# Mutating a minibinder against a Shewanellaceae recombinase

The target is a recombinase from Shewanellaceae, or possibly one domain of it.

Target sequence: MIEEELTEQQLENLKEENDSLLKEFEEWLLATGLKQTTVNTHVSNVEFFVNDYLLAYDGVRPEDGIDEISYFMGSWFIRKALWASIGSLKSNAASFKKFYTFLYEKGLIGSEDLETLKQTIKLGMTDWLDELEDCDSLSDDFF

Starting binder sequence: MRSFSREELRTLARKIYRRYDPDDPDPFAMRGGGFIDIEEVARIRETYSEEEAIERIIEALAEAAQ

Predicted complex (target, then binder):
Amino acid sequence: MIEEELTEQQLENLKEENDSLLKEFEEWLLATGLKQTTVNTHVSNVEFFVNDYLLAYDGVRPEDGIDEISYFMGSWFIRKALWASIGSLKSNAASFKKFYTFLYEKGLIGSEDLETLKQTIKLGMTDWLDELEDCDSLSDDFF
Amino acid sequence: MRSFSREELRTLARKIYRRYDPDDPDPFAMRGGGFIDIEEVARIRETYSEEEAIERIIEALAEAAQ
């Protein structure tokens, strides 16, 4: 935790910073040649993580969120996001890799942080998919 | 953002009913925003039979999706 206890105003300011960063991310993705629908998916995946998870629970800034990826992907998203699926987990992984690459290019994280993010996803994905299958064993739903 | 049919909402409601865990305080999230609080699910489960509880959760999901 970078800050001790956050006021409502501090949370609003962080949300505005996150939303501004997401707009820059959208522009960065478009500049790579991706079509708008693909860009919308990546931005939506990252927005959910940074605003509805990192900010909502602990007020963690996106550049400080790499350590939260394993629990988000492997437990929280699977248990609580009603659209969780094999596809959405893989989509999240792709989006987070792009987002933290963007943060690295902006100078907000270093190369060691970016490598940690990539290794976290590479080493964790099989276990996360297994956990999803266990949660879905009592349901036939794909969202 | 897309709208949900009642059949889709029923599928989500059954998922919520089956996954409900009183020791897990986190709300359920819908794609595109909207959350269903565990306390709301708990009250519904306590008050109604499973069949009726699912109908009430469908109504809560429909409101959250707006």

All structures and binding outcomes here are predictions from modeled interfaces, not measurements.

## Design 1

The binder takes two mutations, L12->F and D24->S. L12, in helix 1, grazes target L82, while D24, in a loop, forms salt bridges with target R79 and K80. Predicted affinity is lower. The model cannot place this variant reliably, and either mutation could be responsible, so the starting sequence remains the working design.

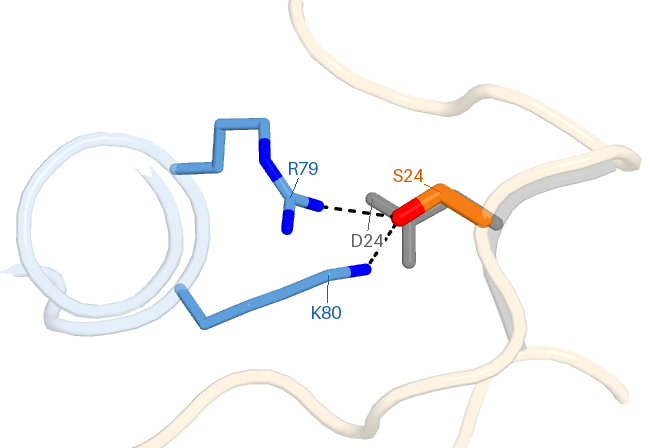
D24->S beside target R79 and K80, with the old side chain in gray, the new one in orange and target residues in blue. Each close-up shows one of several predicted models, with close polar atoms joined by dashes; the description keeps to bonds found in a majority of the models.

## Design 2

K15->G removes a helix 1 side chain that hydrogen-bonds to the backbone of target L82. A29->S alters a strand 1 residue that rests against target F48 and makes backbone hydrogen bonds with target K80 and L82. The pair is predicted to be very harmful and is dropped. No dependable pose emerges. A hydroxyl may be unwelcome against the phenylalanine ring, but the two effects cannot be separated.

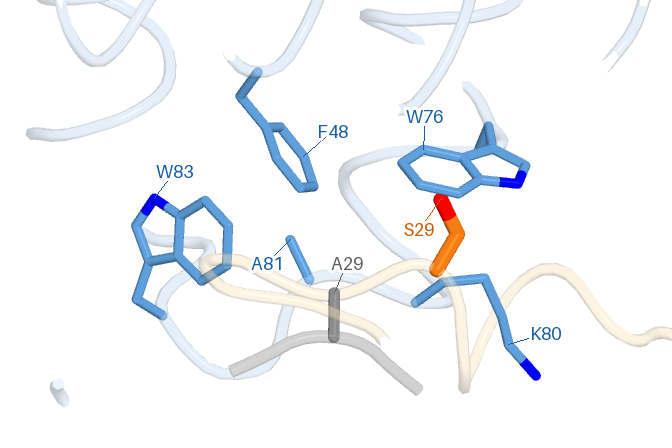
A29->S, laid onto the earlier design's pose, among target F48, W76, K80, A81 and W83.

## Design 3

This design combines D24->P, A29->M and L61->P. D24 pairs with target R79 and K80, A29 sits against target F48, and L61, in helix 3, brushes target L82. It is a much poorer predicted binder, with no trustworthy placement, and is discarded. Proline could distort the loop or break helix 3, and methionine could crowd the paired backbones.

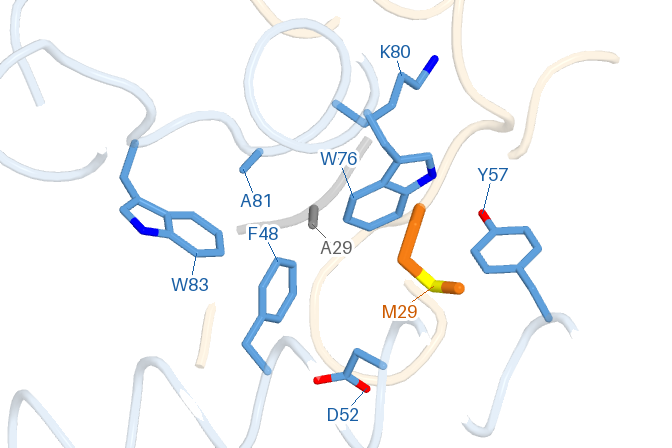
A29->M, superimposed on the earlier design's pose, near target F48, D52, Y57, W76 and W83.

## Design 4

D24->S now comes alone, replacing the carboxylate that pairs with target R79 and K80. It is predicted to destabilize the complex severely, and the working design stands. The pose again becomes uncertain. Serine is probably too short to take over aspartate's interactions with this basic patch.

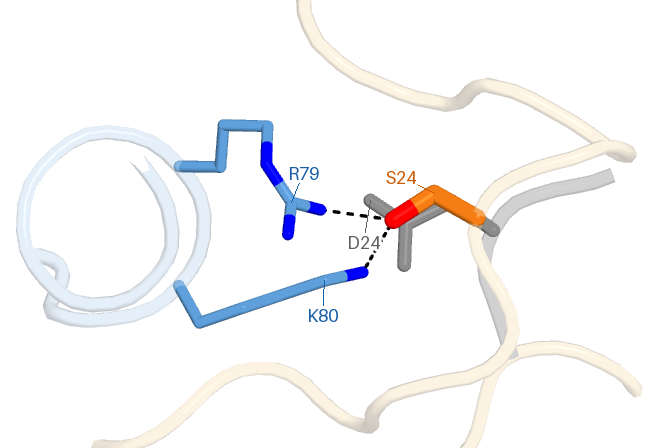
D24->S next to target R79 and K80.

## Design 5

The mutations are T11->V, R31->P and S49->G. T11, in helix 1, lies against target F143, and loop residue R31 against target W83. S49, in another loop, has no lasting target contact. Predicted affinity is higher, and this becomes the working design.

P31 keeps the contact with target W83, while neither V11 nor G49 touches the target consistently. Proline can stack on an indole ring and stiffen a loop, which may help, although the gain belongs to the three together.

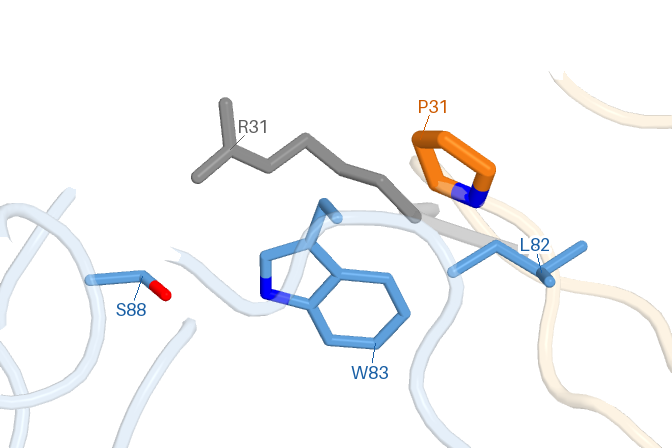
R31->P with target L82, W83 and S88.

## Design 6

F35->W enlarges an aromatic residue in strand 2 that packs against target D52. The mutation is predicted to be helpful and joins the working design. W35 retains that contact and also reaches target F48 and W76. The broader ring system probably covers aromatic surface that phenylalanine leaves exposed.

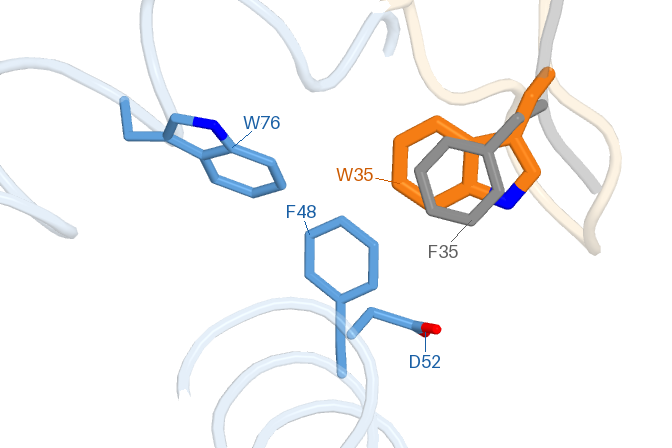
F35->W beside target F48, D52 and W76.

## Design 7

R14->E reverses a charge in helix 1 that has no regular target partner, and L61->A shortens the leucine that skims target L82. Together they are predicted to destabilize the complex greatly, and neither is kept. The binder has no clear docking position, a result these marginal contacts do not explain.

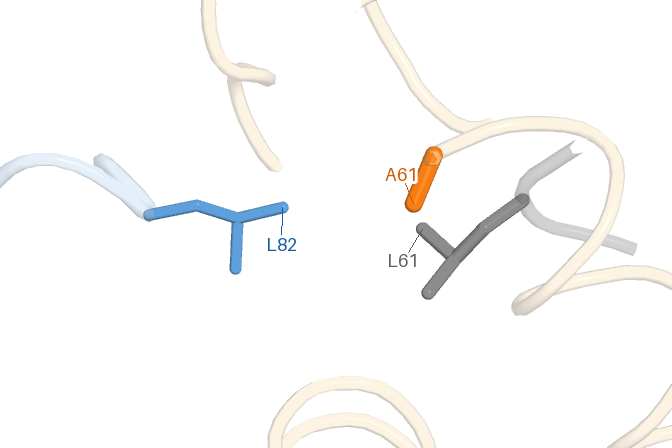
L61->A near target L82.

## Design 8

Next come I16->V, P27->E and P31->S. I16, in helix 1, packs against target L82. Among the loop prolines, P27 lightly touches target Y57 and K80, and P31 rests on target W83. Predicted affinity falls steeply, so the set is rejected. There is no reliable pose to inspect, but less nonpolar surface and looser loops could both contribute.

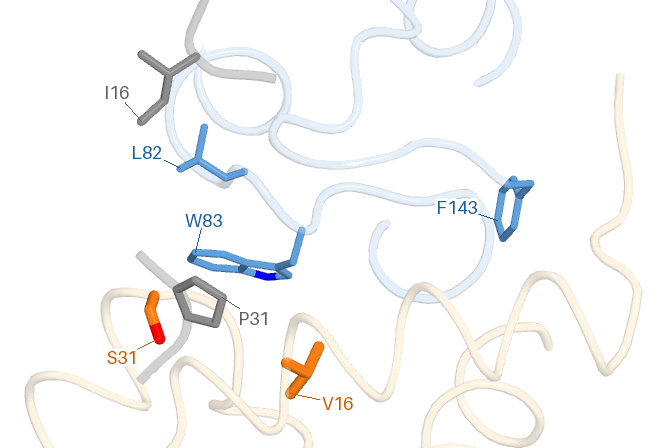
P31->S and I16->V around target L82, W83 and F143.

## Design 9

M1->F changes the N-terminal residue, which makes no sustained target contact, and E8->I changes a helix 1 residue at the edge of target F143. The result is a poorer predicted binder and is set aside. I8 does pack against target F143, while F1 finds no partner. The contacts leave the loss unexplained, and show that added packing does not guarantee a better prediction.

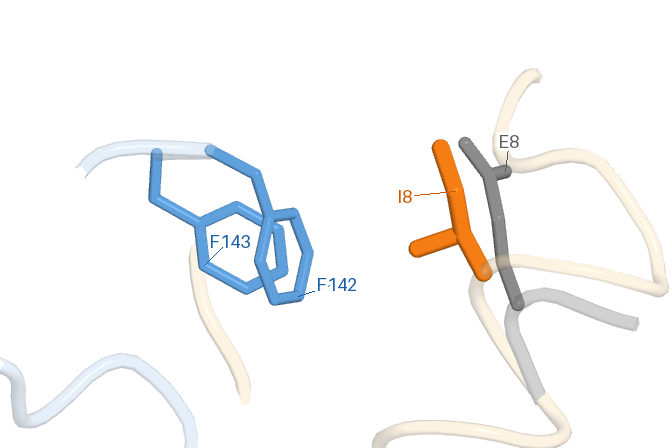
E8->I near target F142 and F143.

## Design 10

L61->V trims the helix 3 side chain that just reaches target L82. The mutation is predicted to be harmless but offers no gain, and is not adopted. V61 loses the glancing contact, suggesting that it contributes little.

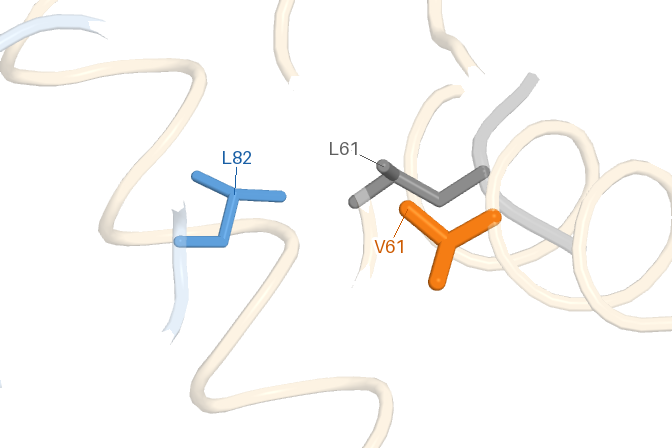
L61->V near target L82.

## Design 11

A42->R in helix 2 and I57->L in helix 3 alter positions with no persistent target contact. The pair is predicted to stabilize the complex and is carried forward. Neither new side chain engages the target, so any benefit is presumably indirect, perhaps through the binder's own packing or overall charge.

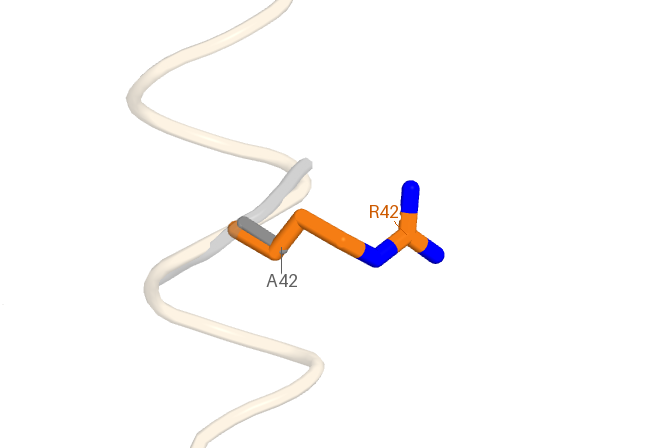
A42->R, with no target residue close enough to draw.

## Design 12

Here M30->F, P31->R and E39->S come together. M30, in strand 1, grazes target L82 and W83, P31 lies on target W83, and E39, in helix 2, has no stable target contact. The combination is predicted to be strongly harmful, leaving the working design unchanged.

F30 packs against target L82, R31 still meets target W83, and S39 stays unengaged. No obvious contact accounts for the drop, though extra bulk at 30 or lost rigidity at 31 might disturb the local backbone.

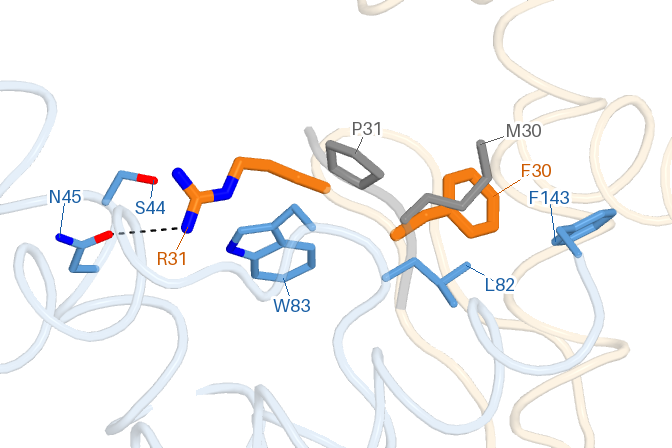
P31->R and M30->F among target S44, N45, L82, W83 and F143.

## Design 13

R14->E returns by itself, at a position still without a steady target partner. Predicted affinity is essentially unchanged, and R14 stays. E14 is equally unengaged. This argues against the charge reversal alone causing the loss in design 7, although the background now differs.

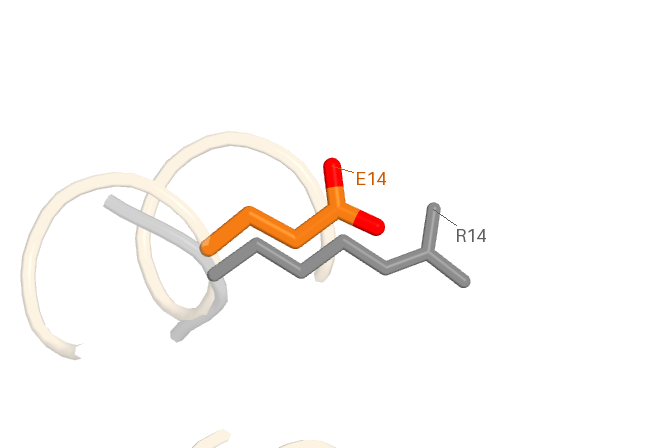
R14->E, with no target residue near enough to be shown.

## Design 14

This design carries V11->P, D24->S and P31->I. V11 brushes target F142, D24 both salt-bridges target R79 and K80 and packs against the lysine, and P31 contacts target W83. It is a far poorer predicted binder and is not retained. The model finds no convincing pose. Design 4 makes D24->S a strong suspect, and proline within helix 1 may add to the damage.

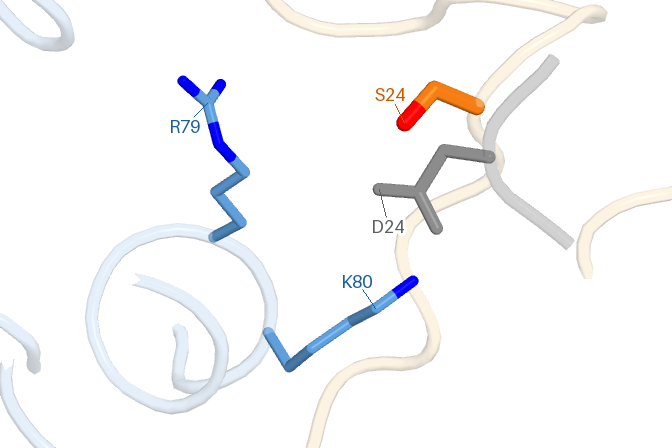
D24->S facing target R79 and K80.

## Design 15

M1->G, I36->V and L61->A each shrink a side chain. Neither M1 nor I36, in strand 2, holds a target contact, and L61 only skims target L82. The trio is predicted to be helpful and forms the new working design.

None of the new residues touches the target steadily, but binder R19 gains a hydrogen bond to the backbone of target A81. Repacking may let the binder settle differently. No single mutation can take the credit, though L61->A, also present in design 7, is evidently tolerated here.

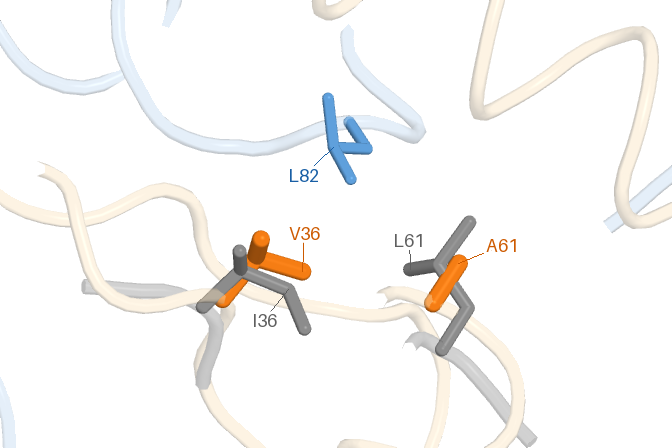
L61->A and I36->V, with target L82.

## Design 16

K15->E reverses the charge of a residue that packs against target L82 and hydrogen-bonds to its backbone. Predicted affinity is much lower, and lysine is kept.

E15 contacts target L138 instead. Binder E8 and V11 lose their packing on target F143, and binder D26 its packing on target K80. A carboxylate near backbone carbonyls and target D136 is probably repelled, shifting the binder enough to disturb distant contacts.

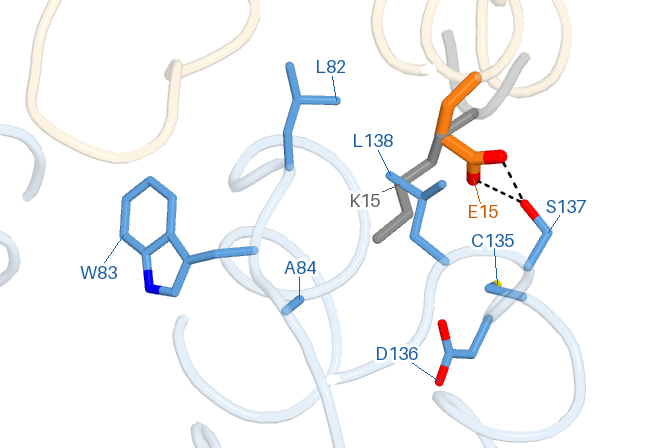
K15->E among target L82, W83, A84, D136, S137 and L138.

## Design 17

L12->N puts a polar amide in place of a leucine that now packs against both target L82 and F143. The mutation is predicted to destabilize the complex and is left behind. N12 still touches target L82, but target F143 loses contact with binder positions 8, 11 and 12. Leucine seems to hold this small hydrophobic cluster together.

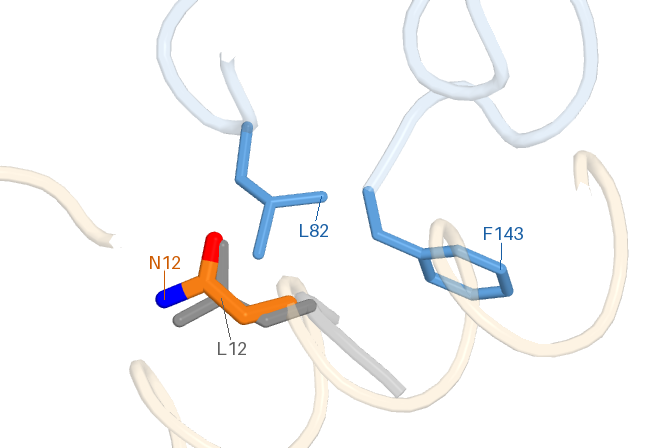
L12->N with target L82 and F143.

## Design 18

D24->N removes the charge while preserving the shape of the residue that salt-bridges target R79 and K80 and packs against the lysine. It is predicted to be harmless, and the working design keeps aspartate. N24 gives up the salt bridges but still packs against target K80. Set beside serine, this suggests that size and shape matter more than charge, with the caveat that the backgrounds differ.

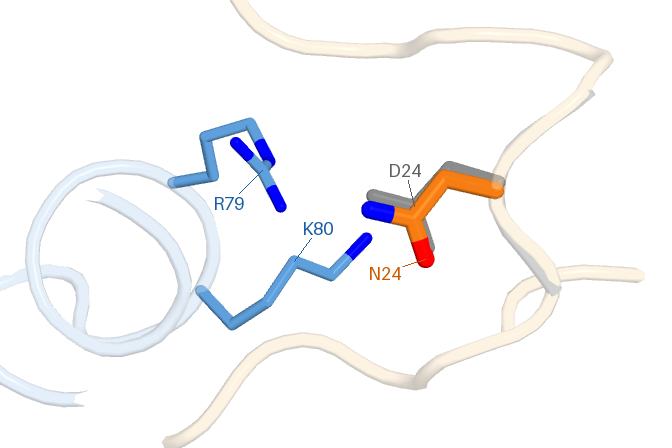
D24->N alongside target R79 and K80.

## Design 19

K15->G, now alone, deletes the side chain that lies against target L82 and hydrogen-bonds to its backbone. Predicted affinity stays about level, and the mutation is not taken up. G15 makes only glancing contact with target L82.

Lysine thus looks dispensable here, so glutamate's penalty probably comes from the acid it introduces. Suspicion for design 2 also shifts toward A29->S, though that mutation is never tested alone.

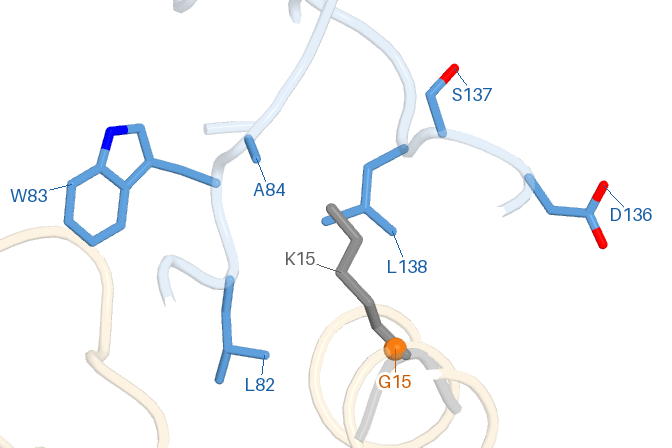
K15->G among target L82, W83, A84, D136, S137 and L138.

## The final design and what the target favors

The best overall is design 15, a far better predicted binder than the start, with a confidently modeled interface. It carries M1->G, T11->V, R31->P, F35->W, I36->V, A42->R, S49->G, I57->L and L61->A.

Final binder sequence: GRSFSREELRVLARKIYRRYDPDDPDPFAMPGGGWVDIEEVRRIRETYGEEEAIERLIEAAAEAAQ

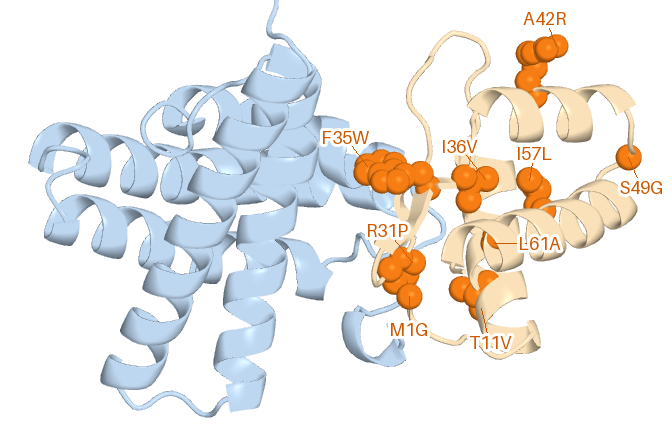
The final complex, with the target in pale blue, the binder in pale orange and side chains that differ from the start as orange spheres.

The predictions favor nonpolar cover for target L82, W83 and F143. Binder L12, I16 and F28 pack against the leucine and P31 against the tryptophan, while F4, E8, V11, L12 and P31 gather around the phenylalanine. Binder A29 pairs its backbone with target K80 and L82 and probably needs to stay small and nonpolar. At binder position 35, tryptophan spans target F48, D52 and W76, the only gain traced to a single mutation.

On the polar side, the models favor aspartate or asparagine at binder position 24, facing target R79 and K80. Binder D26 hydrogen-bonds to target Y57 and K80, R18 pairs with target D136, and R19 reaches the backbone of target I78 and A81, although those binder residues are never varied.

The clearest things to avoid in the binder, by these predictions, are serine at 24, glutamate at 15 and asparagine at 12. Replacing A29 or P31, or putting proline inside a helix, also looks risky, but that evidence comes only from combined mutations. Positions 14 and 61 appear more forgiving, depending on the surrounding sequence.